The target is a PE domain-containing protein from Mycobacteroides. Its binding site spans a partly polar helix face and neighbouring strands, and the binder is a nanobody.

Target sequence: MSWRNTASAEAQEALDTLLSTSIDLAVQNLQKSDSFIPFAVTVNAGQEHSLLSGAGEDAKQTIATLERELASQKDDLAAYALAYDTYVAALGSDAIEVRLQHREGAAMTVHAPYSKRGSIVEVGDLIAQSTTRTIW

Starting nanobody: QVQLVESGGGMVQPGGSLRLSCAASGFTISDYGMSWVRRAPGKGPEWVSSILAIFGLTSYADSVEGRFTISRDNAKNTLYLQMNSLKPEDTALYYCARGAYPFGYVSRYWGQGTQVTVSS

Predicted structure:
């Protein structure tokens, strides 16, 4: 993973924690429903974590609202994760998409492919790629 | 060296209560999401409840919500499941697992299970 070679140890730890928390929360919601409403998990300079829950009917609109809210906090944030449900045609699978950004400059998108049968959610190997920065 | 040991199962009448314990060793329980899963006779595994590492958010299967409570004691490195108003359909072998999503080929840390039997 290229960002691990260029990011500080603190940034790597912050992004790993945000990623694992986002996937766990997404799965928790998927165990009760066929999809989940987009959300964000943040960490500030004081290492305090917060959850920004999405609301509403349209996933694209909810994501845009969350992005505006994240941008409004950029002076206080060290990093964030933005998570939402998607389908990845190249994998032939539903996936949890997690967009991660650290104020140092690391930005990546992770796909956690999943399948669901009743309350059972199986998560496959994570697929990560570098992406463009959004708020910093 | 990761180990999870469940206890507290037994036989109860419908309407009764039990508290299951899951003693963890080899890792710090507060660093991970944790879950309870059960396997009833002749059925595949069923997720019961989870608690997240950060925020401490809990979630429950619809069939147990309002009756079961997941919790943990970080000082004792132990996960709990308080089960109230038990029904015959709660009869199962109950496992704790590391992670909020214990199913899939990457989830490898389960206990041996503790049996809960609810019958008249």
């Amino acid at each position: 993973m290229s960002w691990r070679n260029t990011a500080s140890a603190e940034a790597q730890e912050a992004l790993d924690t945000l990623l694992s928390t986002s996937i766990d929360l997404a799965v928790q919601n998927l165990q009760k429903s066929d999809s989940f409403i987009p959300f964000a998990v943040t960490v500030n300079a004081g290492q305090e974590h917060s959850l920004l829950s999405g609301a509403g009917e349209d996933a694209k609109q909810t994501i845009a609202t969350l992005e505006r809210e994240l941008a409004s906090q950029k002076d206080d944030l060290a990093a964030y994760a933005l998570a939402y449900d998607t389908y990845v045609a190249a994998l032939g699978s539903d996936a949890i998409e997690v967009r991660l950004q650290h104020r140092e400059g690391a930005a990546m998108t992770v796909h956690a492919p999943y399948s669901k049968r009743g309350s059972i959610v199986e998560v496959g190997d994570l697929i990560a790629q570098s992406t463009t920065r959004t708020i910093w | 060296q990761v180990q999870l040991v469940e206890s507290g199962g037994g036989m109860v009448q419908p309407g009764g209560s039990l508290r299951l314990s899951c003693a963890a060793s080899g890792f710090t329980i507060s660093d991970y999401g944790m879950s309870w899963v059960r396997r009833a006779p002749g059925k595949g595994p069923e997720w019961v409840s989870s608690i997240l590492a950060i925020f401490g958010l809990t979630s429950y299967a619809d069939s147990v919500e309002g009756r079961f409570t997941i919790s943990r004691d970080n000082a004792k490195n132990t996960l709990y499941l308080q089960m109230n108003s038990l029904k015959p359909e709660d009869t199962a072998l109950y496992y704790c697992a590391r992670g909020a999503y214990p199913f899939g080929y990457v989830s490898r840390y389960w206990g041996q299970g503790t049996q809960v039997t609810v019958s008249s």

Numbering is sequential along each chain, without an antibody scheme. Initially, the binder's CDR2 lies against target T21, L25, Q28 and the strand around H49, while CDR3 meets target I23, D24 and V123. All structures and binding outcomes here are computed predictions, not experimental measurements. Each step modifies the incumbent, the best design so far.

## Step 1

Problem: What does L52->Y do in CDR2?

Solution: The variant is predicted to bind more weakly. Leucine rests against target D24, L25 and Q28. Tyrosine may be too bulky there, though it yields no reliable pose to inspect.

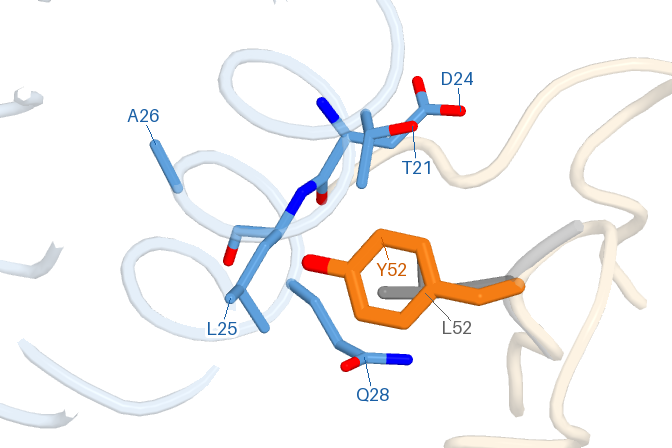
L52->Y overlaid on the incumbent's pose, with the old side chain gray, the new orange, and target residues including D24, L25 and Q28 blue. Here and below, any dashes link polar atoms that lie close in one sampled model; the description keeps to bonds found in a majority of the models.

## Step 2

Problem: How does G99->R in CDR3 fare?

Solution: It comes out far ahead in the prediction and is kept. Glycine has no stable contact, whereas arginine grazes target D24, V27 and Q31, plausibly complementing the aspartate's charge. Some CDR3 packing disappears, while framework P45 and W47 gain target I120 and S119 respectively, so a shift in docking may contribute.

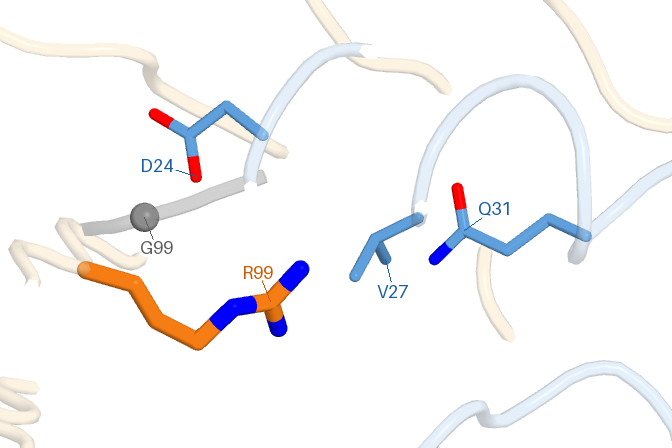
G99->R with target D24, V27 and Q31.

## Step 3

Problem: What follows from F55->V/L57->I in CDR2?

Solution: Predicted binding is much weaker, and the pose is uncertain. Binder F55 covers target T21, V41, H49, S50 and L51, while L57 makes a backbone hydrogen bond to target Q28. Valine probably covers too little, but either substitution could be responsible.

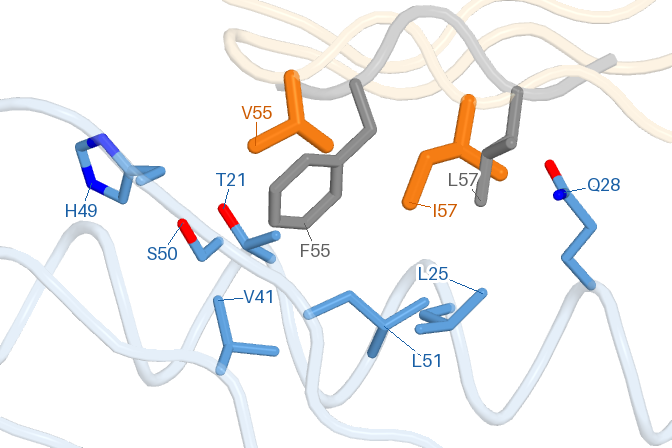
F55->V/L57->I with target T21, Q28, V41, H49 and L51.

## Step 4

Problem: How does P102->D in CDR3 compare?

Solution: This variant is predicted to bind more tightly and becomes the incumbent. Proline skims target D16, S20 and L126; aspartate skims L19 and L126. Binder F103 gains packing against target L100, suggesting that removing proline's constraint lets the neighbouring ring settle.

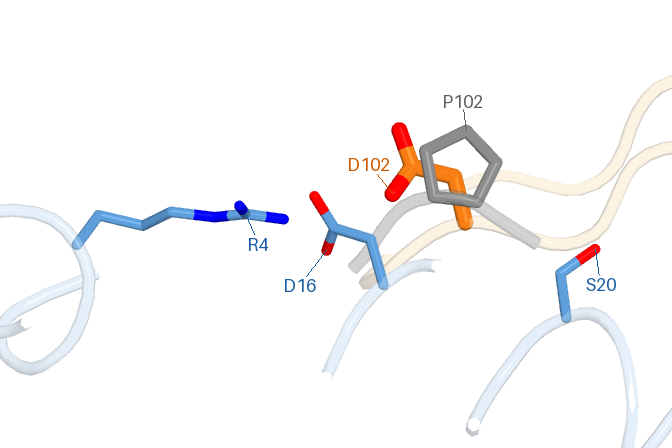
P102->D with target R4, D16 and S20.

## Step 5

Problem: What happens with L57->S/S59->R in CDR2?

Solution: The pair falls far behind in the prediction. Binder L57 lightly meets target L25, Q28 and L51, and S59 sits against target Q28. Lost hydrophobic cover or crowding by arginine could matter, but no dependable pose emerges.

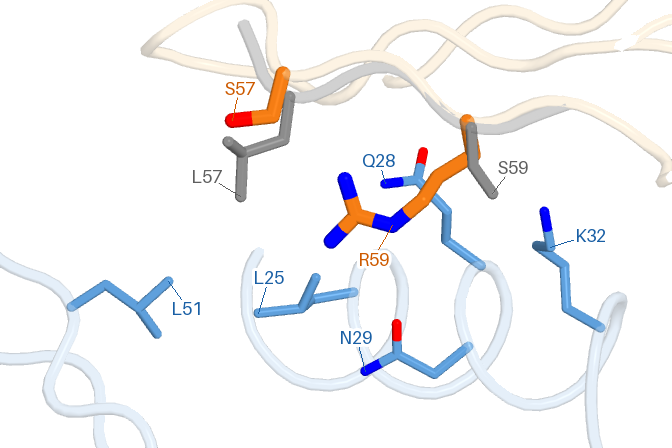
L57->S/S59->R overlaid on the incumbent's pose, near target L25, Q28 and K32.

## Step 6

Problem: What is the effect of S50->Y in the binder's CDR2?

Solution: The model predicts weaker binding. Serine touches target Q28 and hydrogen-bonds to Q31. Tyrosine bonds to target D24 instead, and binder L52 loses its Q28 packing, suggesting that the ring disturbs a close fit.

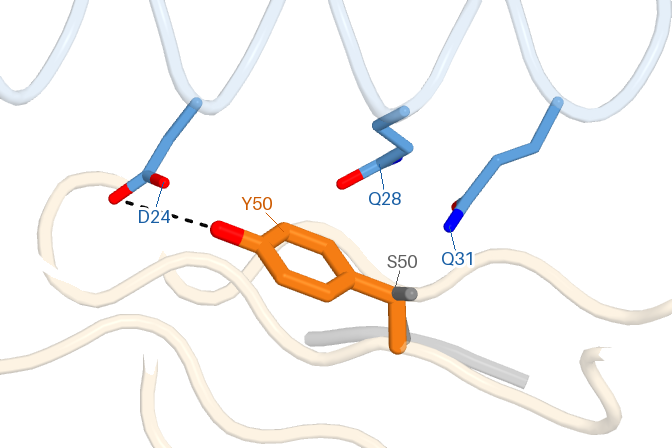
Binder S50->Y with target D24, Q28 and Q31.

## Step 7

Problem: Where does L52->K/Y101->W, spanning CDR2 and CDR3, rank?

Solution: It lands far behind in the prediction, without a trustworthy pose. Lysine brings charge where leucine meets target L25, and tryptophan enlarges a ring fitted against target I23, D24 and V123. Either might disrupt packing along the helix.

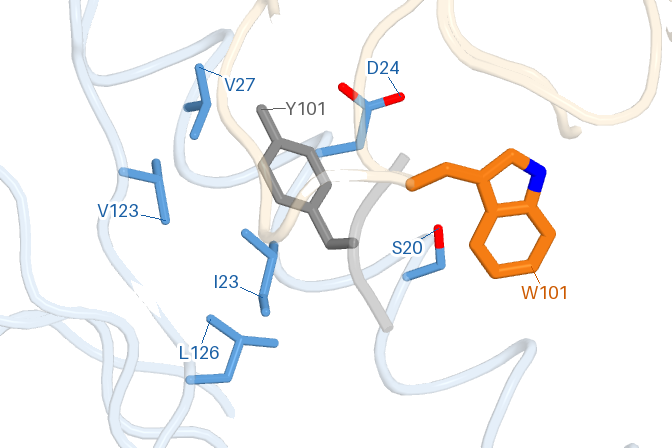
Y101->W overlaid on the incumbent's pose, near target I23, D24 and V123.

## Step 8

Problem: What does F55->G do in CDR2?

Solution: The nanobody is predicted to bind much more weakly. Glycine retains none of the ring's contacts around target V41 and H49, and a new hydrogen bond from binder R108 to the target V123 backbone does not compensate. The ring appears to be an anchor.

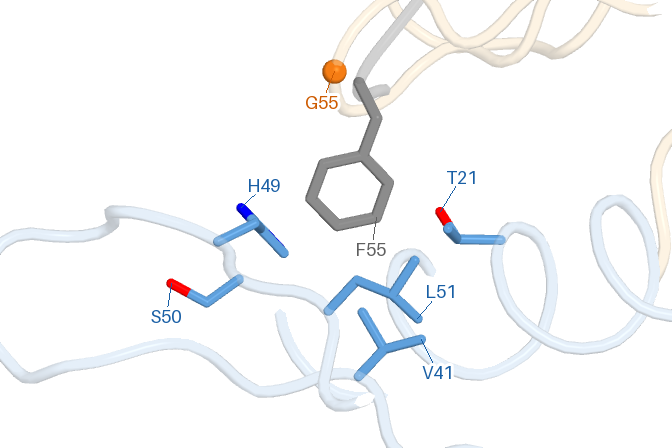
F55->G with target T21, V41, H49, S50 and L51.

## Step 9

Problem: How does the binder respond to S50->Q/F103->W?

Solution: Predicted binding weakens sharply. Glutamine trades serine's contacts with target Q28 and Q31 for a bond to the D24 backbone. In CDR3, F103 occupies a largely hydrophobic patch including target W3, L19, L100, M108 and V110; tryptophan keeps these and hydrogen-bonds to D16. That casts suspicion on glutamine, although neither substitution is isolated.

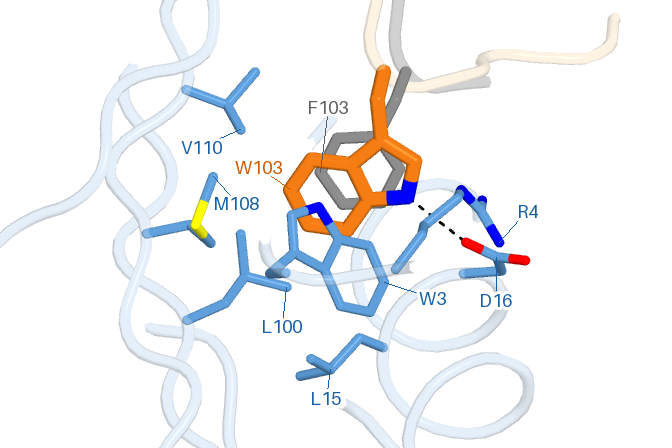
F103->W with target W3, D16, L100, M108 and V110.

## Step 10

Problem: What comes of G33->R in CDR1?

Solution: It comes out behind in the prediction. Glycine's backbone hydrogen bond to target D24 gives way to arginine packing there and bonding to target Q31. Further hydrogen bonds appear elsewhere, so the contacts do not readily explain the decline.

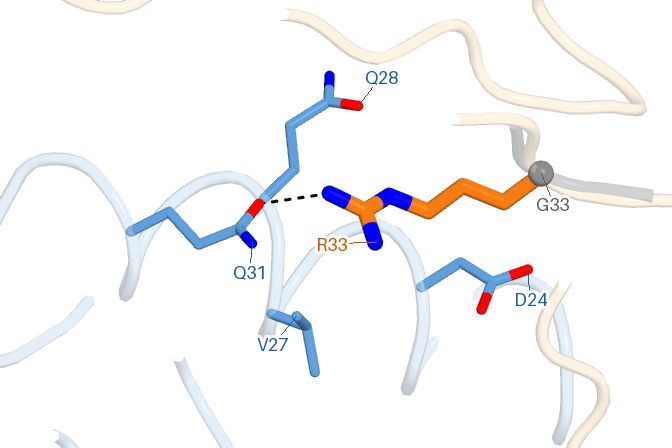
G33->R with target D24, V27, Q28 and Q31.

## Step 11

Problem: How does binder S50->V compare with the incumbent?

Solution: It is predicted to bind far more weakly and cannot be placed reliably. Branched, nonpolar valine lacks serine's hydroxyl for bonding to target Q31. Together with tyrosine and glutamine, it suggests a need for something both small and polar.

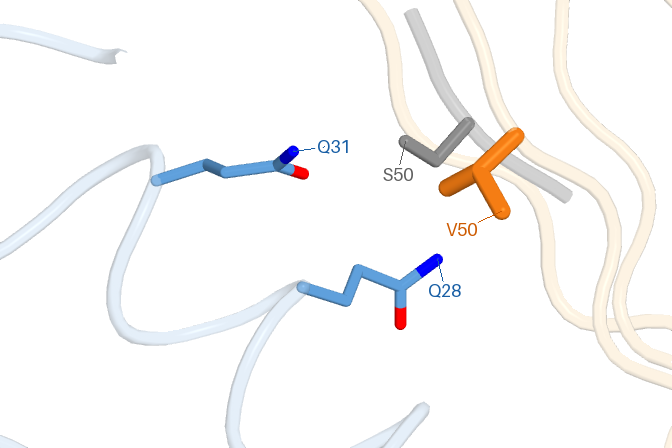
Binder S50->V with target Q28 and Q31.

## Step 12

Problem: What does L52->F change in CDR2?

Solution: The prediction puts it far behind. Phenylalanine still meets target D24, L25 and Q28, but binder F55 loses target T21. The larger side chain may displace this nearby anchor.

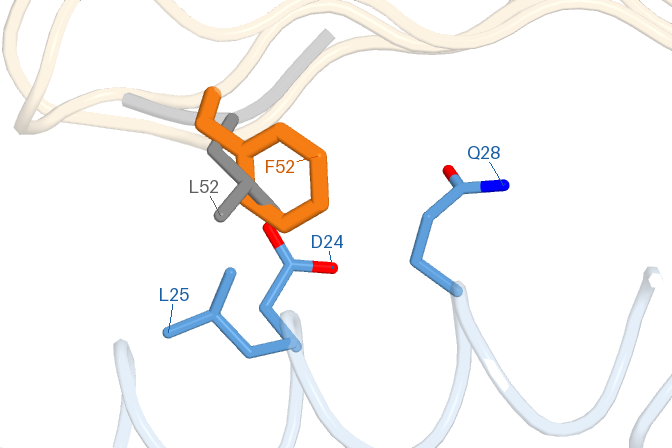
L52->F with target D24, L25 and Q28.

## Step 13

Problem: How does D102->I/F103->Y in CDR3 perform?

Solution: Weaker binding is predicted. Position 102 remains in glancing contact, while tyrosine leaves phenylalanine's hydrophobic patch for target R4. Burying a hydroxyl may be costly, though isoleucine could also reshape the loop.

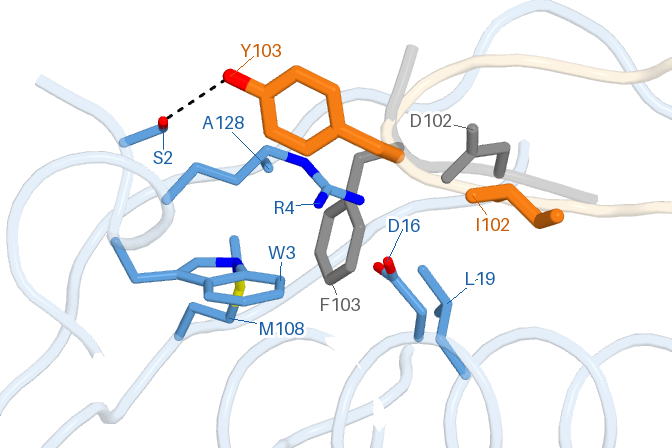
D102->I/F103->Y with target W3, R4, D16, L19 and M108.

## Step 14

Problem: What happens with L52->A in CDR2?

Solution: Alanine comes out behind in the prediction. It only brushes target D24, L25 and Q28, where leucine packs, although neighbouring binder residues gain contacts. Since both aromatic replacements also trail, leucine's intermediate size seems to suit this spot.

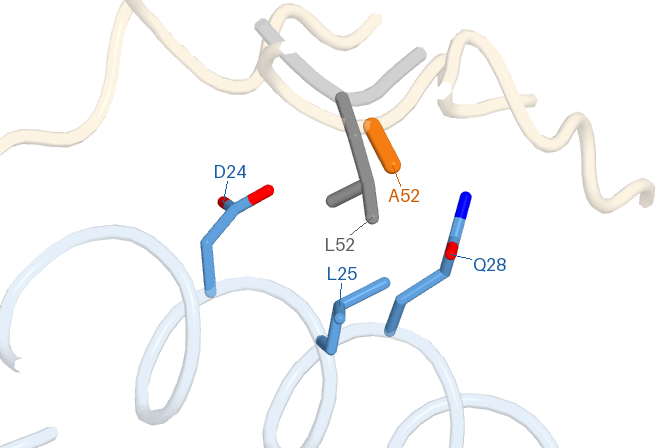
L52->A with target D24, L25 and Q28.

## Step 15

Problem: Where does L57->H in CDR2 rank?

Solution: It is predicted to bind more weakly. Histidine makes a backbone hydrogen bond to target Q28 but gives up leucine's light contact with target L25 and L51. Those nonpolar neighbours may prefer an aliphatic partner.

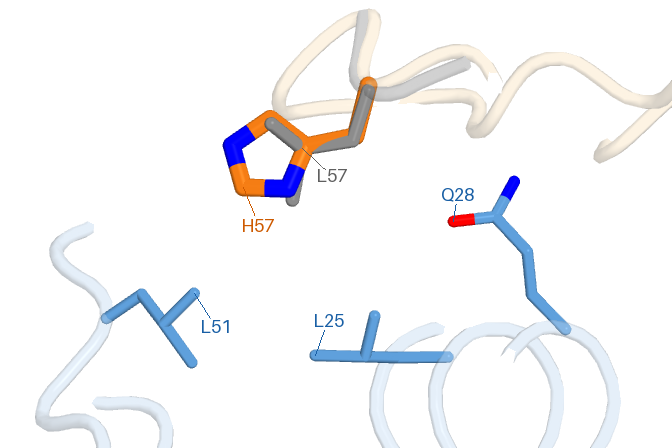
L57->H with target L25, Q28 and L51.

## Step 16

Problem: What results from I54->L/Y105->K, in CDR2 and CDR3?

Solution: The pair is predicted to bind more tightly and is kept. Isoleucine contacts target H49, while leucine, branching farther from the backbone, also reaches T21. Neither residue at binder position 105 holds a steady contact. Improved packing is a plausible cause, but the two contributions are not separated.

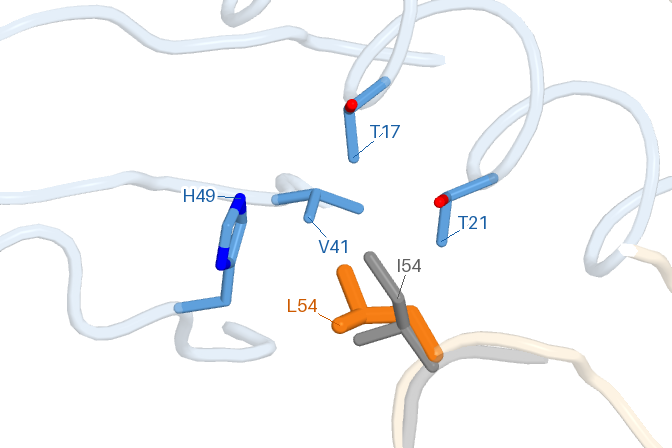
I54->L with target T17, T21, V41 and H49.

## What the predictions favor

The best design carries I54->L/G99->R/P102->D/Y105->K and comes out far ahead of the start in the prediction, with a confidently modelled interface.

Final nanobody: QVQLVESGGGMVQPGGSLRLSCAASGFTISDYGMSWVRRAPGKGPEWVSSILALFGLTSYADSVEGRFTISRDNAKNTLYLQMNSLKPEDTALYYCARRAYDFGKVSRYWGQGTQVTVSS

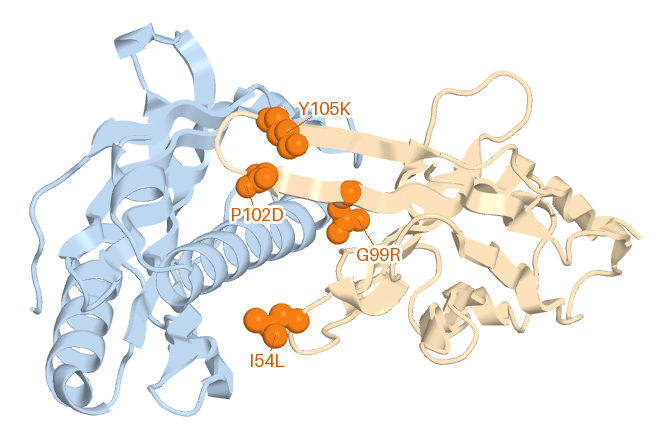
The final complex, with the target pale blue, the binder pale orange and side chains that differ from the start as orange spheres.

The predictions favor two phenylalanine anchors on the binder: F55 against the target strands at V41 and H49, and F103 among target W3, L19, L100, M108 and V110. Along the target helix, they favor aliphatic side chains at binder positions 52, 54 and 57 and a small polar serine at 50, with S59 and Y101 retained.

Complementary charges accompany this packing. In the final model, binder R99 pairs with target D24, D102 with target R4 (despite the like-charged target D16 nearby), R108 with target E122, and D62 and E65 with target K32. Framework P45 and W47 add contacts around target S119 and I120.

On the binder, the predictions argue against stripping the ring from position 55, enlarging 33 or 50, making 52 tiny or aromatic, or placing histidine at 57. Extra hydrogen bonds alone are a poor guide, since several variants gain them and still fall behind.